Engineer: Here are the sequences we start from.
Target, a bacteriophage protein from Hyphomicrobium: MAIYATSQSLPGGKTKGPGASTQEVVIPFIVAVSTAMIDNANDEVGLAWVPKGFMPTGIVFNTTDMDSSTGLLWDVGDDGDEDRLIAAFSGQAAGTSQTLRDVGLLYKYTARTLIKAYVNTAATTGVAGTLKGVLKGIVDEDYDTTPLVAA
Starting binder, a 94-residue minibinder: FNFSPEVDAFIREKTDRKRAQYALFLRKRKAAGDDSEATVEAFLQDQAEFIAKRVRNNFPEYVDPDTGELSPEAMEGVVRKAKRRIREIMRELQ

The two are predicted to dock like this:
Amino acid sequence: MAIYATSQSLPGGKTKGPGASTQEVVIPFIVAVSTAMIDNANDEVGLAWVPKGFMPTGIVFNTTDMDSSTGLLWDVGDDGDEDRLIAAFSGQAAGTSQTLRDVGLLYKYTARTLIKAYVNTAATTGVAGTLKGVLKGIVDEDYDTTPLVAA
Amino acid sequence: FNFSPEVDAFIREKTDRKRAQYALFLRKRKAAGDDSEATVEAFLQDQAEFIAKRVRNNFPEYVDPDTGELSPEAMEGVVRKAKRRIREIMRELQ
Repeated sequence: MAIYATSQSLPGGKTKGPGASTQEVVIPFIVAVSTAMIDNANDEVGLAWVPKGFMPTGIVFNTTDMDSSTGLLWDVGDDGDEDRLIAAFSGQAAGTSQTLRDVGLLYKYTARTLIKAYVNTAATTGVAGTLKGVLKGIVDEDYDTTPLVAA
Repeated sequence: FNFSPEVDAFIREKTDRKRAQYALFLRKRKAAGDDSEATVEAFLQDQAEFIAKRVRNNFPEYVDPDTGELSPEAMEGVVRKAKRRIREIMRELQ
């Protein structure tokens, strides 16, 4: 049996916290959405700005029922990747996602970035509603996200 | 013009995840009785330009540093590949 360890997990390894902060930040958003915002695919709804060095650790994304038929799907992300945080979440019923997409976990934003909801698929019969939730993360501009390698 | 394998995979992934939008377009077009090729081509162009924005934002090696836009050759390549893949998906949905 072998235990593979990195610099962080060896017997002399040190717990490495976030750079200047050991606290998770929570950035709330509540956004009113009109039917005009959801009647075309690829439309963008700004949610909140995240600071440089932000690395997501969680998300809460709630939508009201904004499509009285079928169609509306939401992506959540940024201009680099529109579904980095949430992919194809239904806007066809009221609901909440708390599942951060694997590619978004500890992704490090290198600049102050607007997190947006993108209309993946337009509403068929749009109904005005609300997007609300929180973006959770740590902020450490100097944290190196390169995977540690076992010796 | 040839993209790296990573960019080719990126274009395909971004195109494929819009399958539901292509299905919606086809249903709306059928319901409207619109069999115009111009309508299809306008839709393909709009979708391909979205994909090109994604490539521009993710692969600076294809971006002209003076304009901040994809080079003409890269833009043409992305649009061509995206439209071809969207047409394949639309055929599967019909």
How does the starting design sit on the target?

Analyst: Its placement can't be trusted. The prediction gives no dependable pose, so I can't say which binder residues touch which target residues. Both the structures and the outcomes we discuss are computed; nobody has measured binding here. I compare each mutant with the parent, the best design so far, and any swap that improves on it is carried forward.

Engineer: The first mutant is R17S, in the binder's helix 1. It trades a long, positively charged side chain for a small, neutral, polar one. What happens?

Analyst: R17S is expected to leave affinity about where it is, so the parent keeps R17. Neither version has a reliable pose, so no contacts explain the result. Losing the charge costs nothing visible in this context, but that is weak evidence about what R17 does once the binder is firmly placed.

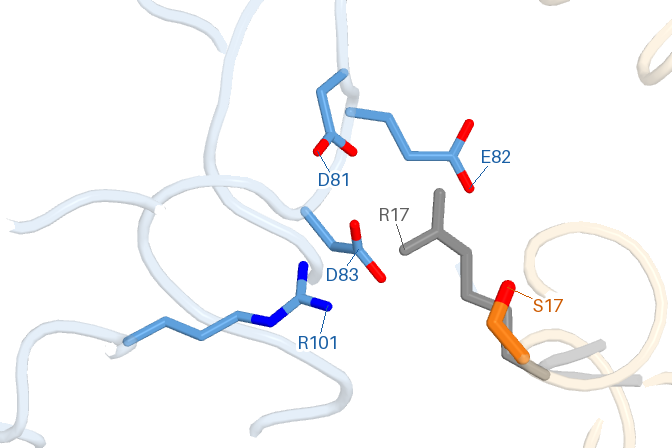
Close-up of R17S, with the old side chain in gray, the new one in orange and target residues D81, E82, D83 and R101 in blue. Each close-up shows one of several predicted models, with close polar atoms joined by dashes; the text goes by what most predictions agree on, which may be fewer bonds.

Engineer: Next is K14E, also in helix 1, which turns a positive side chain into a negative one.

Analyst: K14E is predicted to destabilize the complex, and K14 stays. The pose is again unreliable on both sides of the swap, so the contacts can't say why. What we have is a plain loss on reversing the charge, with no partner identified yet.

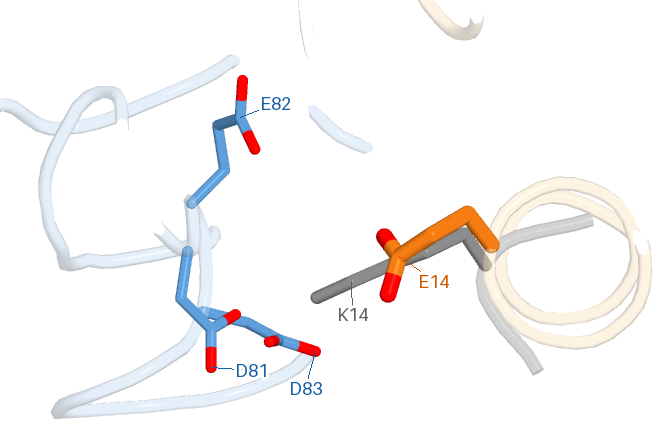
Close-up of K14E, with target residues D81, E82 and D83.

Engineer: Now F50Y, in helix 2. The aromatic ring stays and gains a hydroxyl.

Analyst: This swap is expected to enhance affinity, and Y50 joins the parent. F50 has no dependable placement, whereas Y50 rests against the target's N42. A likely reason is that tyrosine's polar group suits a polar neighbor better than phenylalanine's purely hydrophobic ring does.

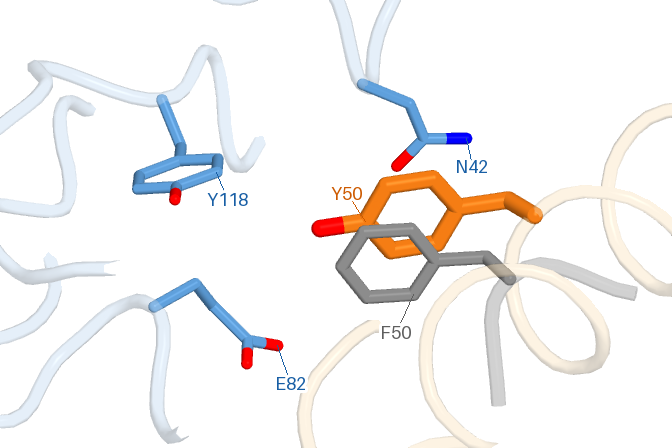
Close-up of F50Y, with target residues N42, E82 and Y118.

Engineer: Back to position 17 on this new parent, with R17Q. Glutamine is still polar and fairly long, but neutral.

Analyst: R17Q is predicted to destabilize the complex by a large margin, so R17 stays. In the parent, R17 forms salt bridges with the target's D81 and D83 and lies against D83, despite having the like-charged R101 nearby. The Q17 mutant has no reliable pose. The loss probably reflects the missing positive charge, since glutamine can't form a salt bridge. R17S looked neutral, but that was in a design with no trusted contacts to lose.

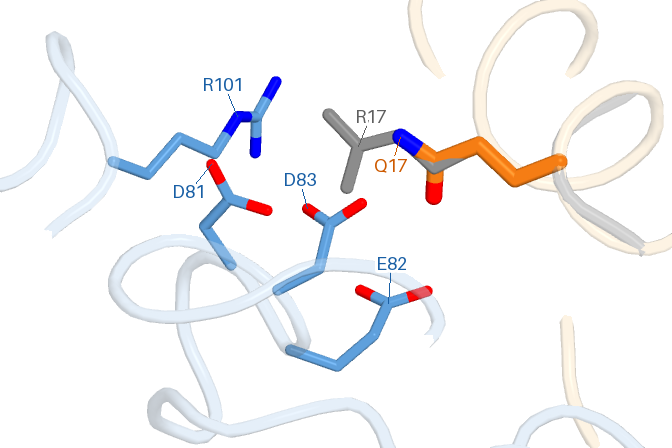
Close-up of R17Q, with the mutant laid onto the earlier design's pose and target residues D81, E82, D83 and R101.

Engineer: What about Q21N, one turn further along helix 1? It has the same amide on a shorter side chain.

Analyst: It is expected to reduce affinity, and Q21 remains. Q21 sits against the target's A41, and its side chain hydrogen-bonds to the backbone of A122. N21 comes with no dependable pose, so we can't see which of those contacts, if any, survives. The contacts alone don't settle the cause.

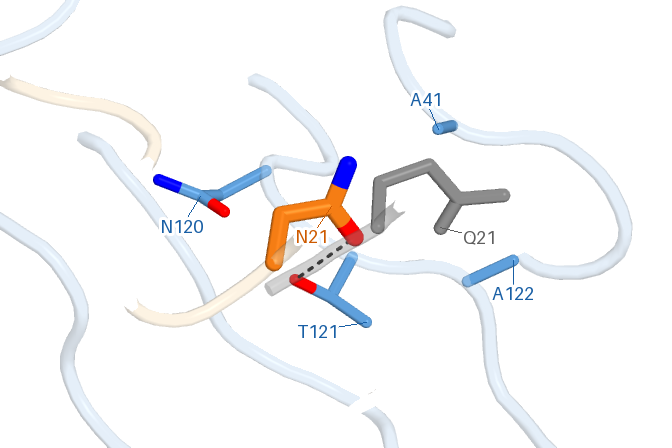
Close-up of Q21N, with target residues A41, N120, T121 and A122.

Engineer: Y50K returns to helix 2, replacing the aromatic ring with a flexible, positively charged chain.

Analyst: A large loss: Y50K is predicted to destabilize the complex strongly, so Y50 stays. The tyrosine's contact with N42 is gone from view, because the mutant has no trustworthy pose. Lysine offers no aromatic surface, which may be what this spot misses.

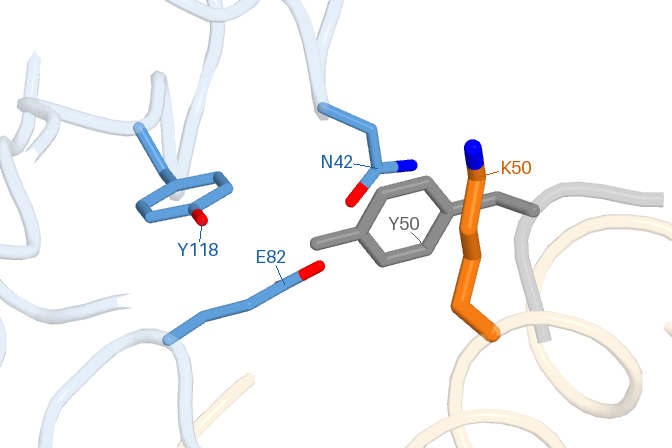
Close-up of Y50K, with target residues N42, E82 and Y118.

Engineer: And Y50T? Threonine keeps a hydroxyl but is much smaller and has no ring.

Analyst: Y50T is expected to reduce affinity, though less drastically than Y50K. The parent is unchanged. Once more the contact with N42 gives way to an unreliable pose. A hydroxyl without the ring seems not to be enough.

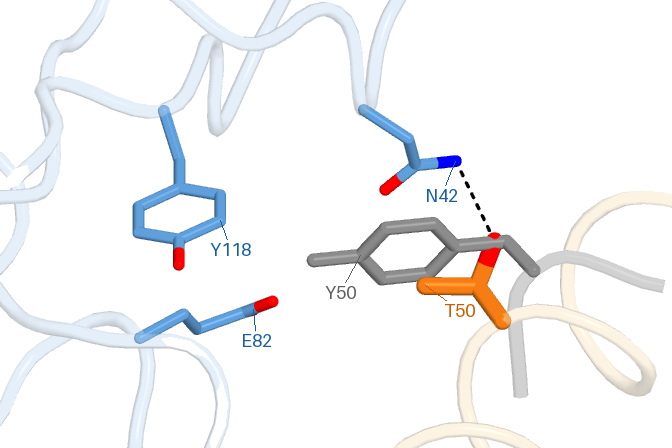
Close-up of Y50T, with target residues N42, E82 and Y118.

Engineer: Then N57W, further along helix 2, where a small polar side chain becomes a large aromatic one.

Analyst: Predicted affinity hardly moves, so N57 is kept. N57 only grazes the target's D79, while W57 lies firmly against it, and Y50 picks up a hydrogen bond to E82. Those additions bring no predicted benefit, and the contacts don't show what offsets them.

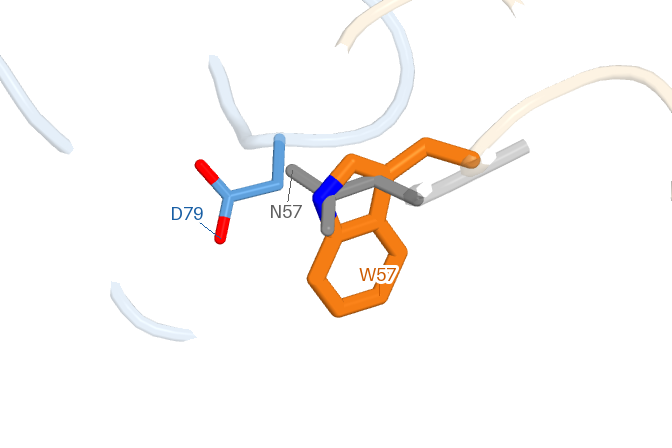
Close-up of N57W, with target residue D79.

Engineer: N58K is beside it in helix 2, swapping a neutral amide for a longer, positive side chain.

Analyst: N58K is expected to enhance affinity, and K58 enters the parent. Yet the local contacts shrink. N58 lies against G80 and its side chain hydrogen-bonds to that residue's backbone, whereas K58 only just meets G80. The positive charge may be helped by the acidic residues around G80, but no direct contact proves it.

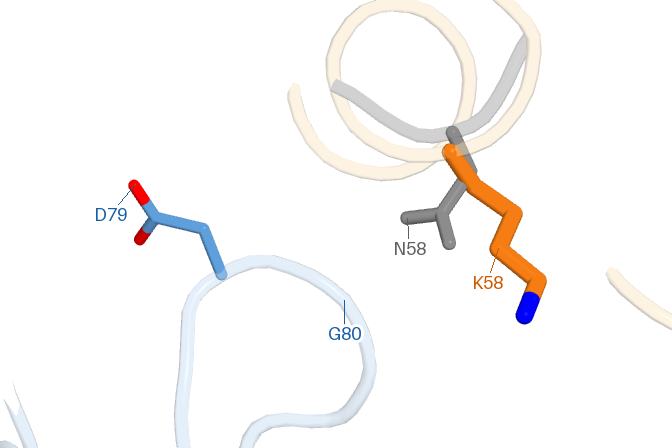
Close-up of N58K, with target residues D79 and G80.

Engineer: So K58R keeps the positive charge and changes the group that carries it.

Analyst: K58R is predicted to stabilize the complex further, and R58 replaces K58 in the parent. Both side chains make only marginal contact with G80, so the contacts don't explain why arginine comes out ahead of lysine.

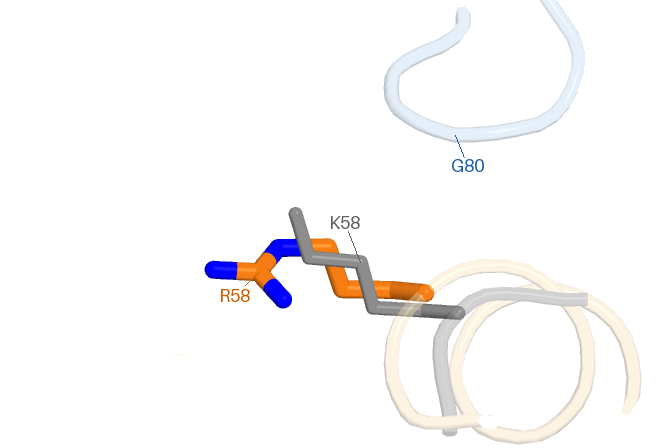
Close-up of K58R, with target residue G80.

Engineer: The next mutant is a double, Q21S/Q47E. One swap shortens a polar side chain in helix 1; the other adds a negative charge in helix 2.

Analyst: Together they are expected to enhance affinity, and both are carried forward. S21 gives up Q21's contact with A41 and its side-chain hydrogen bond to the backbone of A122. It still touches T121, and its backbone keeps a hydrogen bond to that residue. E47 now hydrogen-bonds to N42, which Q47 only brushes. That new bond may help, but neither swap is tested alone, so the credit can't be divided.

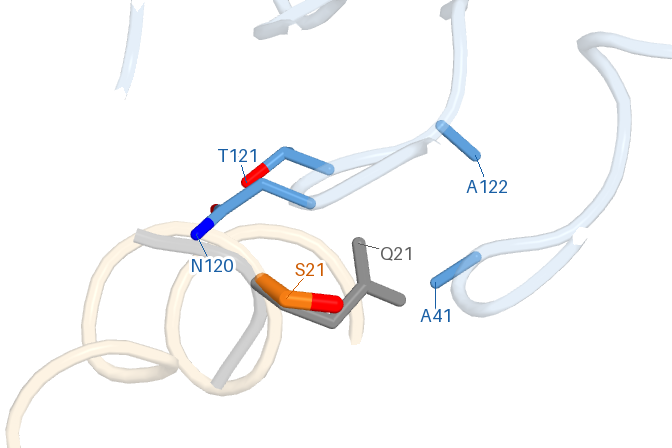
Close-up of Q21S from the double mutant, with target residues A41, N120, T121 and A122.

Engineer: R80M is in helix 3. It replaces a positive side chain with a neutral, hydrophobic one.

Analyst: R80M is expected to make little difference to affinity, so the parent retains R80. Neither side chain has a lasting contact with the target. S21 gains a side-chain hydrogen bond to the backbone of N120, without any clear predicted advantage.

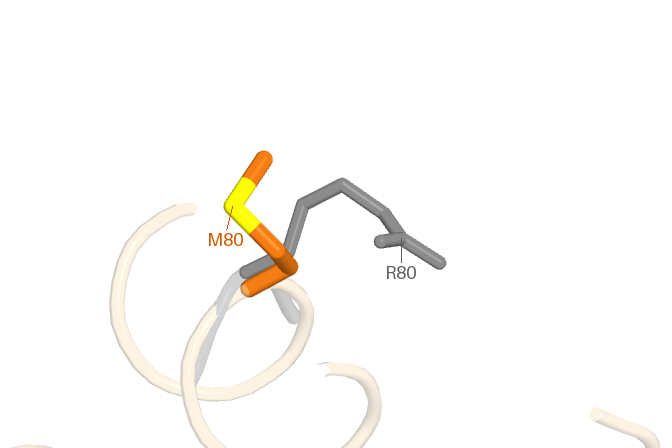
Close-up of R80M, with no target residue near enough to be drawn.

Engineer: Now F59Y/R80M, on that same parent. F59 is in a loop, and the swap adds a hydroxyl to its ring.

Analyst: The pair is predicted to stabilize the complex, and both swaps join the parent. Neither position touches the target steadily, before or after. Elsewhere, E13 forms a salt bridge with the target's R101, and K18 settles against N120. Since R80M alone is neutral, the gain depends on having F59Y present, either by itself or in combination. How it would act from outside the interface isn't visible in the contacts.

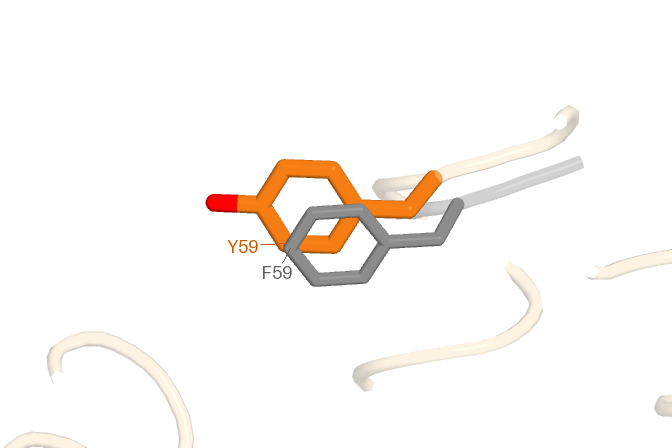
Close-up of F59Y from the double mutant, with no target residue near enough to be drawn.

Engineer: R58N puts asparagine back at position 58, now in a different background. Does it fare differently?

Analyst: It is expected to reduce affinity, so R58 stays. N58 recovers its contact with G80 and its side-chain hydrogen bond to G80's backbone, and R17 gains a salt bridge with D81. Against that, E13 loses its salt bridge with R101 and K14 loses one with D83. As with N58K, a positive charge at 58 seems worth more than the closer contact with G80.

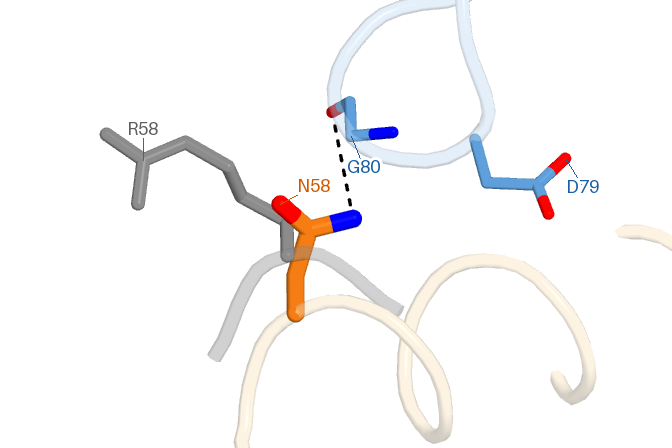
Close-up of R58N, with target residues D79 and G80.

Engineer: Another double: K14P/Y50F. One swap puts proline in helix 1, and the other removes the tyrosine's hydroxyl.

Analyst: The double mutant is predicted to destabilize the complex severely, and neither swap is kept. K14 makes salt bridges with D81, E82 and D83, while P14 has no steady contact with the target. F50 still lies against N42 and also reaches E82. Salt bridges from E13 to R101, and contacts from K18 to N120 and N57 to D79, disappear, though R17 gains a salt bridge with D81. Losing the charge at 14 is a likely contributor, but the swaps aren't separated.

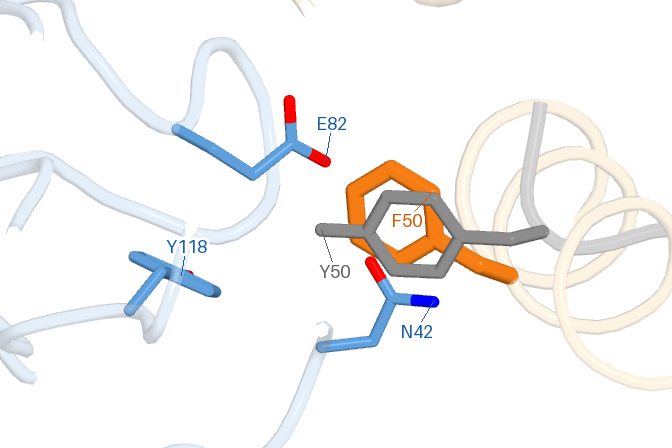
Close-up of Y50F from the double mutant, with target residues N42, E82 and Y118.

Engineer: And Y50L/K53H, both in helix 2? Leucine is hydrophobic but not aromatic, and histidine is shorter than lysine and less reliably charged.

Analyst: This pair is expected to reduce affinity greatly, so Y50 and K53 remain. L50 still touches N42. K53's salt bridge with E44 is lost, and H53 merely skims D79. K18 also leaves N120, and R58 ends up near the like-charged R84 of the target. The missing salt bridge may matter, but the two swaps can't be told apart.

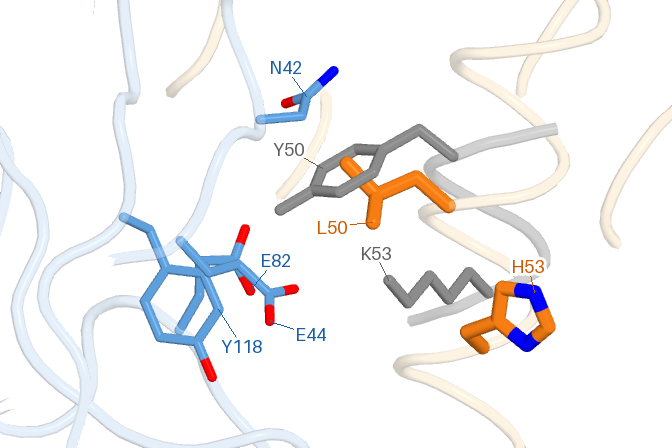
Close-up of Y50L/K53H, with target residues N42, E44, E82 and Y118.

Engineer: Which design stands as the best overall?

Analyst: The parent from F59Y/R80M, which carries F50Y, N58R, Q21S, Q47E, F59Y and R80M relative to the start. It is predicted to bind far better than the starting design, and its modelled interface is confident.
Best design: FNFSPEVDAFIREKTDRKRASYALFLRKRKAAGDDSEATVEAFLQDEAEYIAKRVRNRYPEYVDPDTGELSPEAMEGVVMKAKRRIREIMRELQ

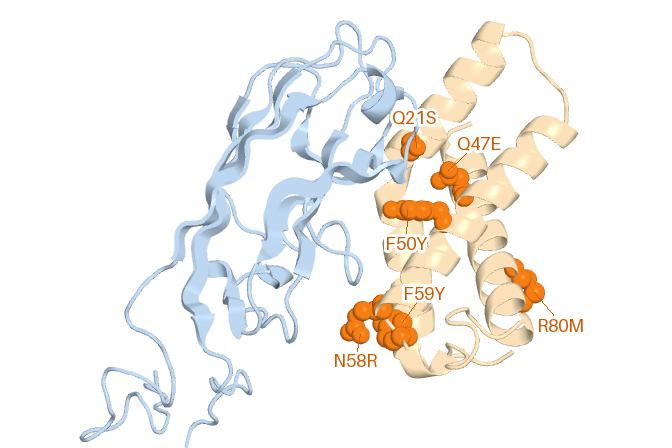
The whole final complex, with the target in pale blue, the binder in pale orange and the side chains that differ from the start as orange spheres.

Engineer: So what does this target want from a binder?

Analyst: The predictions favor positive side chains facing its acidic loop. K14 and R17 in helix 1 pair with D81, E82 and D83. Avoid a negative charge at 14, and avoid neutralizing 17 once the pose is established. In helix 2, K53 and R54 pair with E44, and position 58 does better with arginine than with lysine or asparagine, even with little direct contact.

Position 50 favors tyrosine, beside N42. Phenylalanine in the start, lysine and threonine all do worse; phenylalanine and leucine also appear in poor doubles, where the blame is shared. Around N42 and N120, polar partners such as E47 and K18 fit, while S21 and L24 lie along T121. Serine at 21 is supported only together with E47.

E13 suits R101, though D83 is close enough to make that a compromise. Finally, more contact isn't automatically better: W57 and N58 both show that. And F59Y suggests that a residue away from the interface can still matter, for reasons these models don't reveal.